Side-chain swaps in a nanobody against a Burkholderiaceae toxin

A tryptophan, set among charged residues on a helix, is the most distinctive feature of this site on a Burkholderiaceae toxin. The site also takes in further helical surface and a stretch of strand. All structures and outcomes here are computed predictions, and none has been tested by experiment.

Target sequence: MAAKGRQLRLTPLAERDLEDIWRFTFEHWSLDQANRYHRDLIATLEALARGDKIGCVCTVRDGYCRYAVGSHVVFYRETDRTLDIIRILHQRMDVDRHL

Starting nanobody: EVQLVESGGGVVQPGGSLRLSCAASGFTSSNYFEYWYRQAAGIERELIASILSRGSALYVDSVKGRFTISRDNSENTMYLQMNSLRAEDTGLYYCAKFLLIPVRPSPGFSSFLEVWGQGTLVTVSS

Co-folded model of the target and the binder:
Amino acid sequence: MAAKGRQLRLTPLAERDLEDIWRFTFEHWSLDQANRYHRDLIATLEALARGDKIGCVCTVRDGYCRYAVGSHVVFYRETDRTLDIIRILHQRMDVDRHL
Amino acid sequence: EVQLVESGGGVVQPGGSLRLSCAASGFTSSNYFEYWYRQAAGIERELIASILSRGSALYVDSVKGRFTISRDNSENTMYLQMNSLRAEDTGLYYCAKFLLIPVRPSPGFSSFLEVWGQGTLVTVSS
Repeated sequence: MAAKGRQLRLTPLAERDLEDIWRFTFEHWSLDQANRYHRDLIATLEALARGDKIGCVCTVRDGYCRYAVGSHVVFYRETDRTLDIIRILHQRMDVDRHL
Repeated sequence: EVQLVESGGGVVQPGGSLRLSCAASGFTSSNYFEYWYRQAAGIERELIASILSRGSALYVDSVKGRFTISRDNSENTMYLQMNSLRAEDTGLYYCAKFLLIPVRPSPGFSSFLEVWGQGTLVTVSS
């Protein structure tokens, strides 16, 4: 697959989601596992930006793509130049209340 | 360009103390996660302590109660106070940060950058 070279960008809520996930993982497992999971999330976001990973389109009305990683779902939008991470939510969260 | 420079390493006897510094220079950004790692000879780097942007300091069990991570935002410097040092604490100590970089011209968006220091050597020997 050809790399797209898009700029990875995060909303303030997505930044907060990543920090919350890291803290939750530490509290329930370990510092090492929190770091590992966080790095896996980051690698996934970068792979989405390169086009090495491709998510499912949620609906036309929502305008979001989603990609599952671990226990979370990455919600993003893309253009030719950017990949915008909107939220990273736990797989059991109510999407309508958090988007 | 963001650079991290560790300092404060040295030789100390068991039971002694050292204070490591991690000074950041260059670009002003929001700290996202800040870390200390250490590496003993022949062993992979281990994460030992971290500070989250909104959270308290977190430690692995082997250093909890002996090491304290802190930051001075006015000098853009992170510290690691190491007390009750043991021979097994010998190693090269690295600081690292994940930073959030505002993306122009799109206010409200950020990108991230991981930056590592070059390390400072701590030797605990009698």

Numbering is sequential along each chain and follows no antibody scheme. Every swap is in the nanobody, and each mutant is built from and compared with the baseline, the best design so far.

1. The first mutant swaps Y to F at position 32 in CDR1 and L to W at position 58 in CDR2. Y32 lies against target L18 and E19 and hydrogen-bonds to the E19 backbone, while L58 touches target W22, F26 and L31. Computed binding goes down. The complex is not modelled reliably, so neither the missing hydroxyl nor the bulkier ring can be singled out.

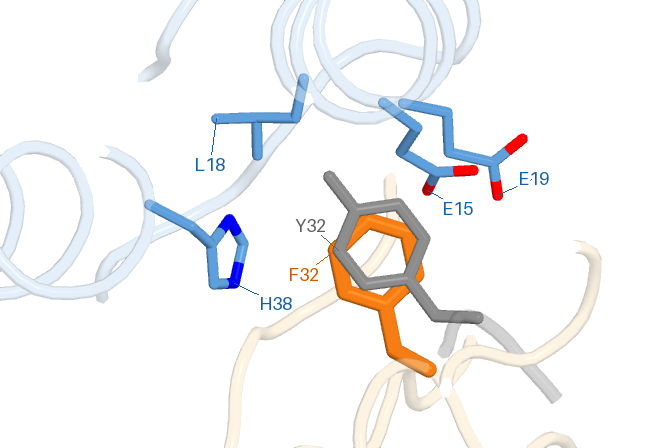
Y to F at position 32 near target E15, L18, E19 and H38, with the old side chain gray, the new one orange and target residues blue. In every panel, a dashed line is a polar contact in that particular model; the text follows the consensus of the predictions, so the two can differ.

2. The swaps are L to F at position 58, which touches target W22, F26 and L31, and S to Y at position 111 in CDR3, which hydrogen-bonds to the target L8 backbone. The mutant outperforms the start in silico and becomes the baseline. F58 keeps W22 and F26, whereas Y111 only grazes target Q7 and L8. A ring may suit the target's aromatic patch, although neither swap is tested alone.

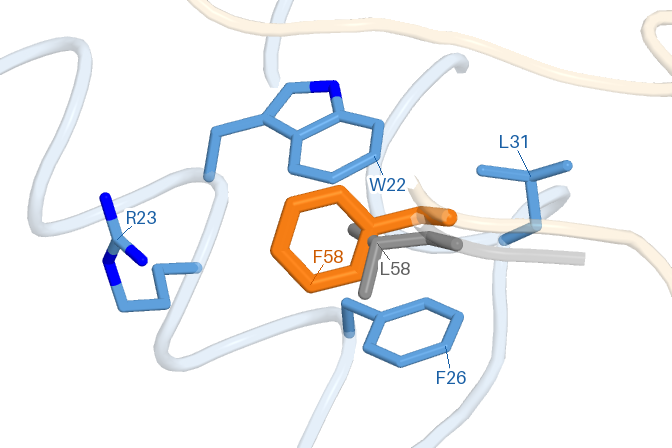
L to F at position 58, with target W22, R23, F26 and L31.

3. A single CDR3 swap, F to R at position 98, replaces a ring resting on target H38. Computed binding rises sharply, and R98 is carried forward. The arginine packs against target I42 but also approaches the like charge of target R39, so its own contacts do not readily explain the gain. The interface may settle differently overall, since binder Y32 gains a hydrogen bond to the target E15 backbone, and binder R54 and F58 now pack against target R16 and R23, respectively.

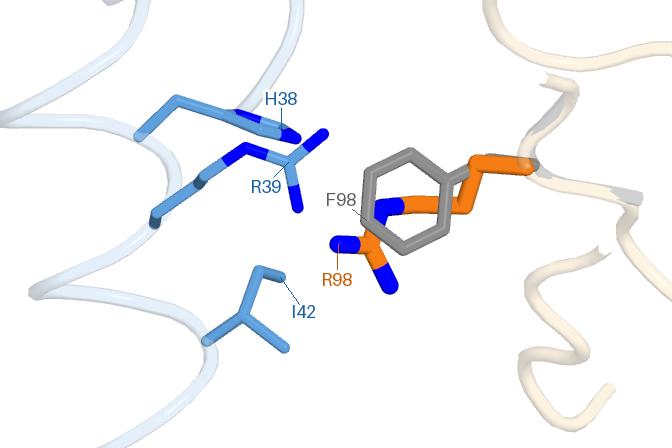
F to R at position 98, with target H38, R39 and I42.

4. Both swaps add a hydroxyl: F to Y at position 33 in CDR1 and F to Y at position 58. F33 contacts target E19, W22 and H38, and F58 now contacts target R23 and F26. This mutant underperforms by a wide margin in silico. Y33 hydrogen-bonds to the target L18 backbone but leaves E19, and Y58 keeps only F26. The new bond may not repay the lost packing.

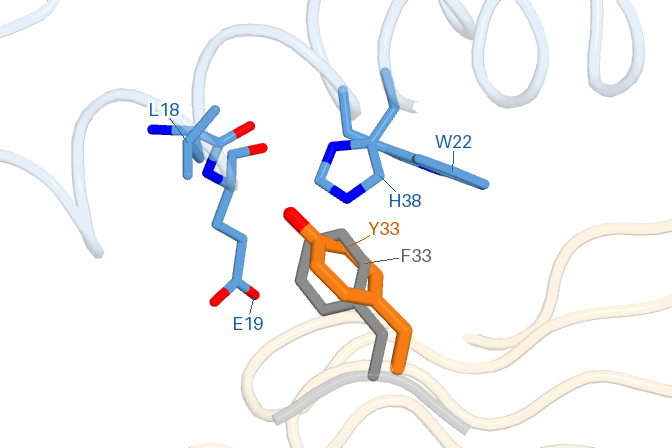
F to Y at position 33, with target L18, E19, W22 and H38.

5. Y to R at position 32 is paired with R to L at position 54 in CDR2. Y32 packs against target E15 and bonds to its backbone, while R54 forms salt bridges with target E19 and D20, close to target R16 and R23. Computed binding falls steeply. No dependable arrangement emerges, but leucine cannot form salt bridges, which may cost more than relief from the nearby positive charges returns.

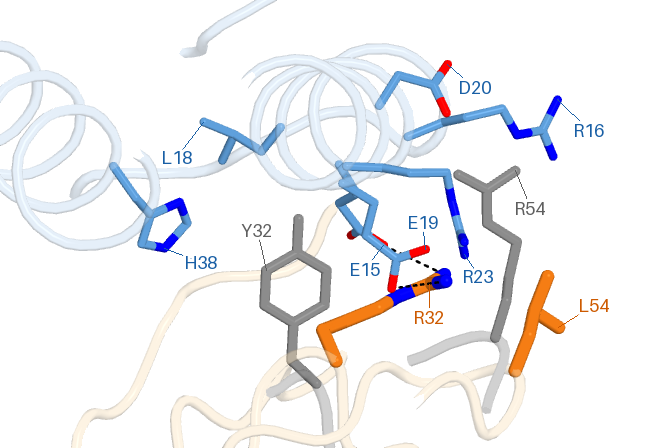
R to L at position 54 and Y to R at position 32, with target E15, R16, E19, D20 and R23.

6. The mutant combines F to Y at position 58 with L to S at position 100 in CDR3. F58 rests on target R23 and F26, and L100 on target E15. Computed binding goes up, and both swaps enter the baseline. Y58 covers target W22, R23 and F26 and hydrogen-bonds to R23, while S100 hydrogen-bonds to E15. Each hydroxyl plausibly gives a charged residue a polar partner. The result also suggests, without proving, that Y33 is the liability in mutant 4.

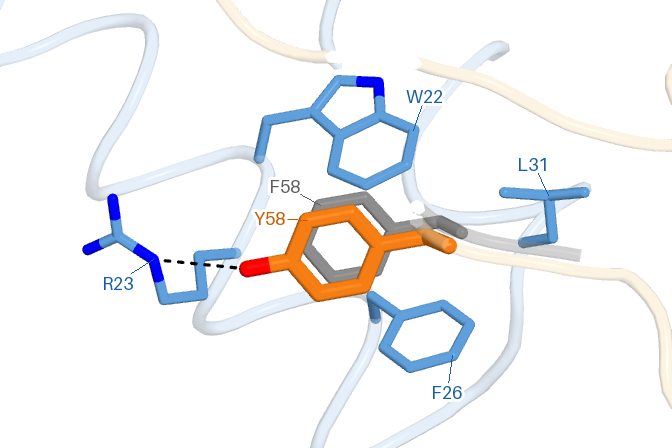
F to Y at position 58, with target W22, R23, F26 and L31.

7. CDR1 receives Y to H at position 32 and F to M at position 33. Y32 bonds to the backbone of target E15 and E19, and F33 lies against target E19, W22 and H38. In silico, the mutant underperforms. H32 touches both glutamates without those hydrogen bonds, M33 loses E19, and binder R54 loses its packing and backbone bond to E19. A looser hold around this glutamate is a likely cause.

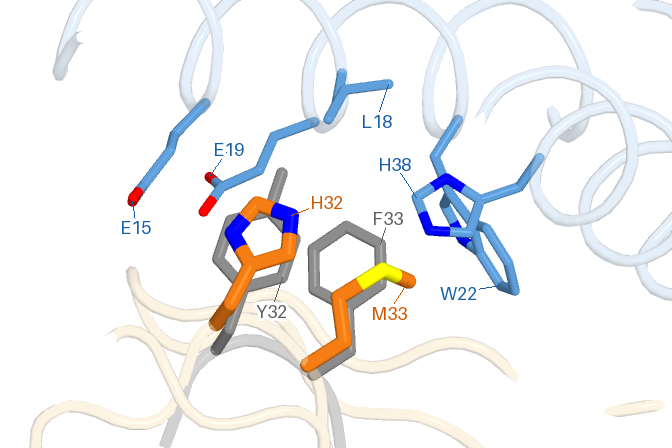
Y to H at position 32 and F to M at position 33, with target E15, L18, E19, W22 and H38.

8. The only swap is L to Y at position 52, a CDR2 residue in contact with target E19 and W22. The result is a large drop in computed binding. Y52 keeps both partners and adds a hydrogen bond to target R23, but binder F33 loses E19 and binder S50 loses W22. The larger ring probably disturbs its neighbours' fit, so a residue can gain contacts while the design suffers.

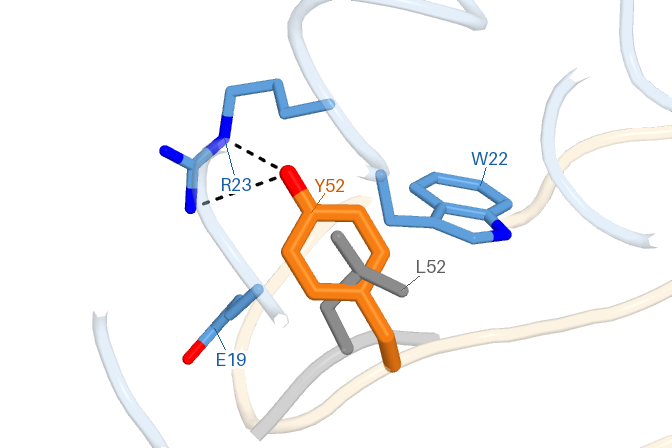
L to Y at position 52, with target E19, W22 and R23.

9. This mutant carries Y to V at position 59 in CDR2 and S to N at position 100. Y59 just brushes target F26 and L31, and S100 hydrogen-bonds to target E15. Computed binding goes down. V59 stays peripheral, and N100 keeps the bond to E15 while adding packing there. These contacts leave the decline unexplained.

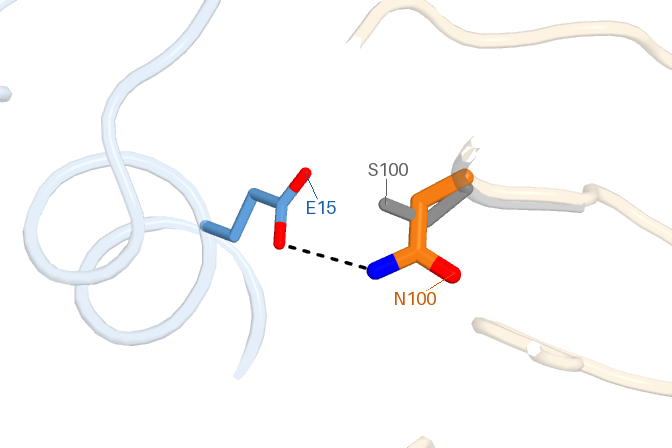
S to N at position 100, with target E15.

10. L to N at position 52 accompanies S to E at position 110 in CDR3. L52 sits against target E19 and W22, while S110 pairs backbone to backbone with target L10 and hydrogen-bonds to target E15. The mutant falls far below the baseline in silico. Its placement is uncertain, though a carboxylate beside E15 could be repelled, and asparagine offers W22 little nonpolar surface.

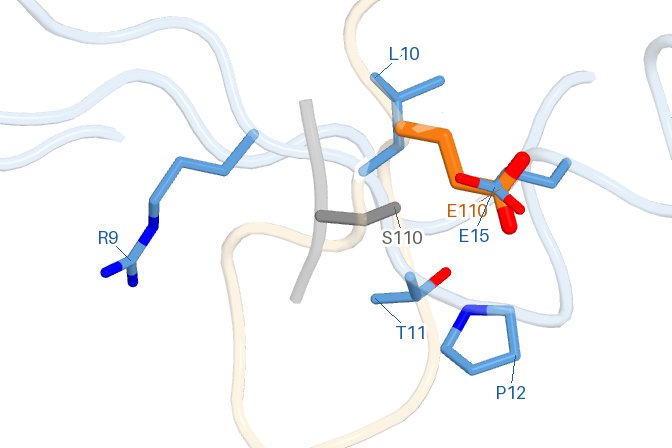
S to E at position 110, laid onto the baseline's pose, with target R9, L10, T11, P12 and E15.

11. Y to D at position 58 replaces the ring that spans target W22, R23 and F26 and hydrogen-bonds to R23. Computed binding drops sharply. D58 still touches W22 and F26 and forms a salt bridge with R23, while binder R98 loses target I42. Because this swap stands alone, it suggests that broad aromatic surface matters more here than a complementary charge.

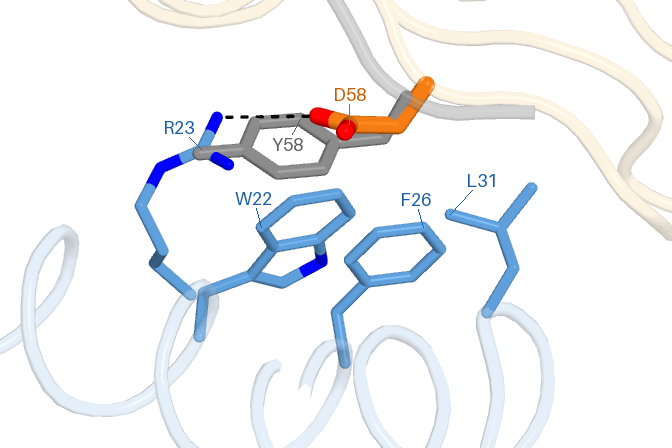
Y to D at position 58, with target W22, R23, F26 and L31.

12. CDR3 takes R to P at position 98 and Y to F at position 111. R98 packs against target I42, and Y111 makes only glancing contact with target Q7 and L8. The mutant underperforms heavily in silico. It yields no trustworthy complex. Proline is the likelier culprit, as it constrains the backbone at the base of the loop and removes the arginine favored in mutant 3.

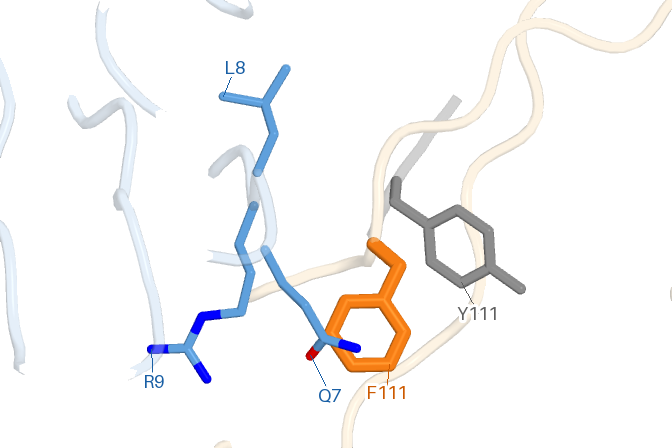
Y to F at position 111, with target Q7, L8 and R9.

13. The swaps are Y to L at position 32 and S to E at position 50 in CDR2. Y32 bonds to the backbone of target E15 and E19, and S100's partner E15 also packs against it, while S50 touches target W22. Computed binding is much lower. L32 retains only the packing on E15, E50 stays against W22, and binder L52 and R54 lose contacts with E19. Both the missing hydrogen bonds and a charge pressed against tryptophan may contribute.

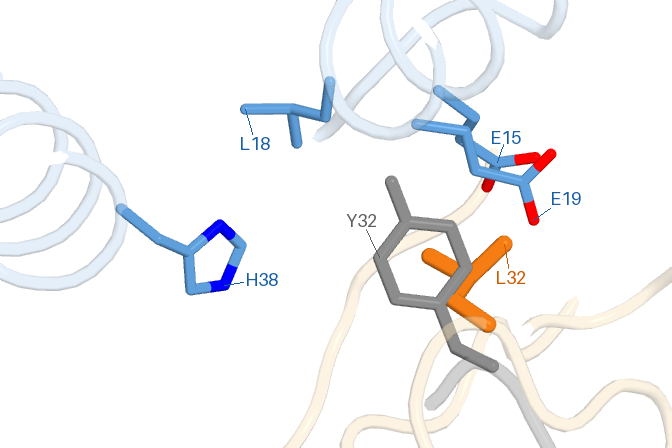
Y to L at position 32, with target E15, L18, E19 and H38.

14. F to H at position 33 is combined with R to Y at position 54. F33 meets target E19, W22 and H38, and R54 pairs with the charges of target E19 and D20. In silico, the mutant trails the baseline by a long way. Its contacts cannot be read with confidence, but a more polar ring at 33 and the loss of charge at 54 are both plausible causes.

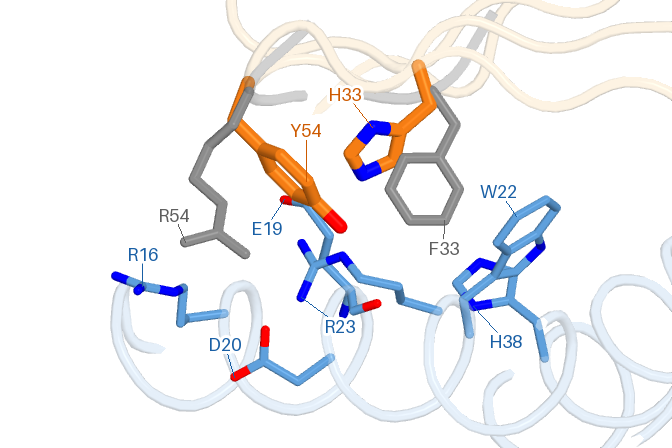
R to Y at position 54 and F to H at position 33, laid onto the baseline's pose, with target R16, E19, D20, W22, R23 and H38.

15. The mutant has F to Y at position 33 and Y to L at position 58. F33 touches target E19, W22 and H38, and Y58 touches target W22, R23 and F26. Computed binding goes down steeply. Y33 loses H38, and neighbouring binder Y32 loses target E15. L58 reaches target F26 and L31 but gives up W22 and R23. Either swap could be responsible, consistent with mutants 4 and 11.

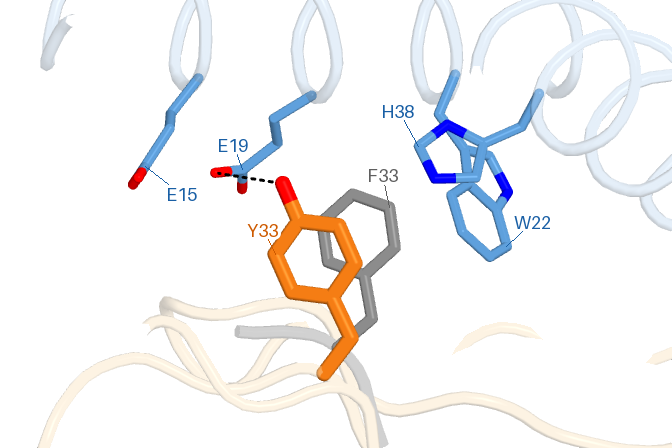
F to Y at position 33, with target E15, E19, W22 and H38.

16. Y to N at position 58 comes with F to G at position 109 in CDR3. Y58 covers target W22, R23 and F26, while F109 lies across target R9, T11 and D84. The mutant greatly underperforms in silico. No reliable binding geometry is found, possibly because aromatic packing is removed from separate parts of the site at once.

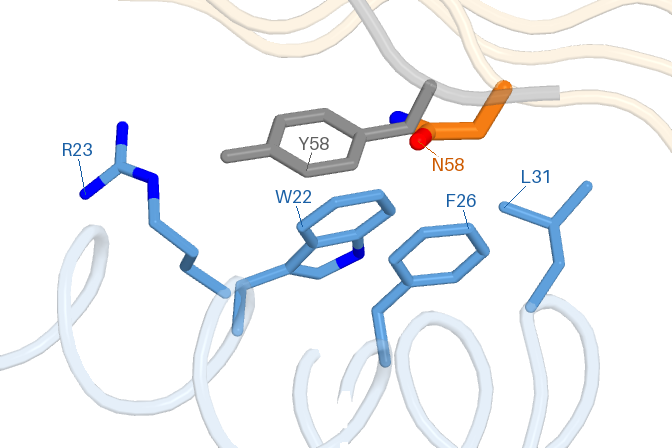
Y to N at position 58, with target W22, R23, F26 and L31.

17. CDR2 receives S to Y at position 50 and R to M at position 54. S50 contacts target W22, and R54 makes salt bridges with target E19 and D20. Computed binding suffers a large fall. The modelled complex is too uncertain to interpret, but tyrosine may crowd W22, and methionine offers a long chain without the charge.

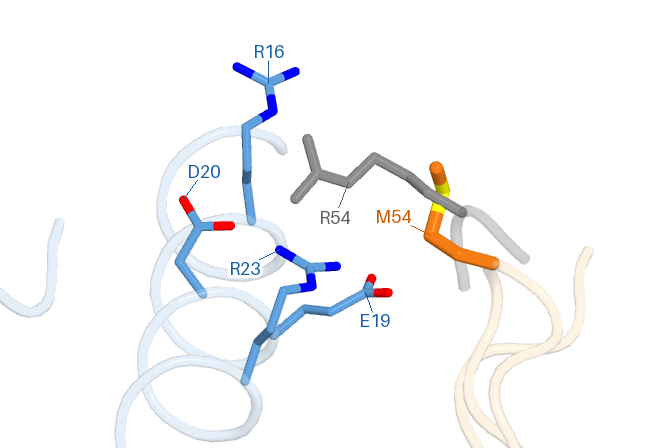
R to M at position 54, with target R16, E19, D20 and R23.

The best design overall is mutant 6, which far outperforms the start in silico and has a confidently predicted interface. It carries L to Y at position 58, F to R at position 98, L to S at position 100 and S to Y at position 111.

Final nanobody: EVQLVESGGGVVQPGGSLRLSCAASGFTSSNYFEYWYRQAAGIERELIASILSRGSAYYVDSVKGRFTISRDNSENTMYLQMNSLRAEDTGLYYCAKRLSIPVRPSPGFSYFLEVWGQGTLVTVSS

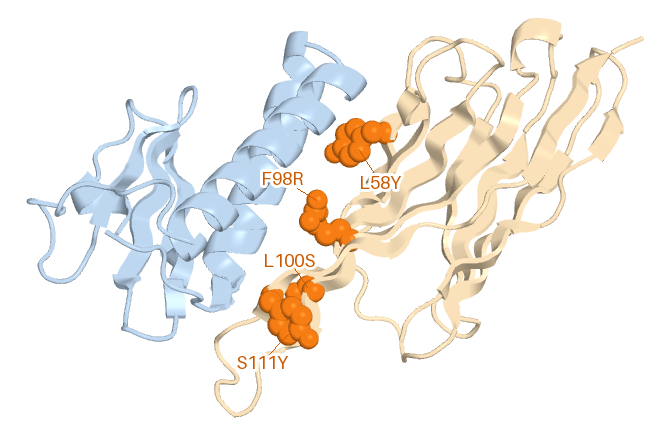
The whole final complex, with the target pale blue, the binder pale orange and the side chains that differ from the start as orange spheres.

The predictions favor a binder that surrounds target W22 with closely fitted side chains: phenylalanine at 33, a small serine at 50, leucine at 52 and an aromatic ring at 58, preferably a tyrosine that can also bond to target R23. For the acidic target residues E15, E19 and D20, they favor hydrogen-bond donors and positive charge, supplied by binder Y32, S53, R54, S100 and S110. Arginine is strongly preferred to phenylalanine at binder position 98, for reasons the contacts leave unclear. Binder F109, S110 and F112 engage the target strand, and binder Y37 and E114 meet target R39, though none of these is tested in isolation.

The clearest things to avoid, according to the predictions, are a bulky tyrosine at 52 and an aspartate at 58, even though each makes a new polar contact. Every mutant that replaces binder Y32, F33, S50 or R54 also loses computed binding, although that evidence comes only from paired swaps.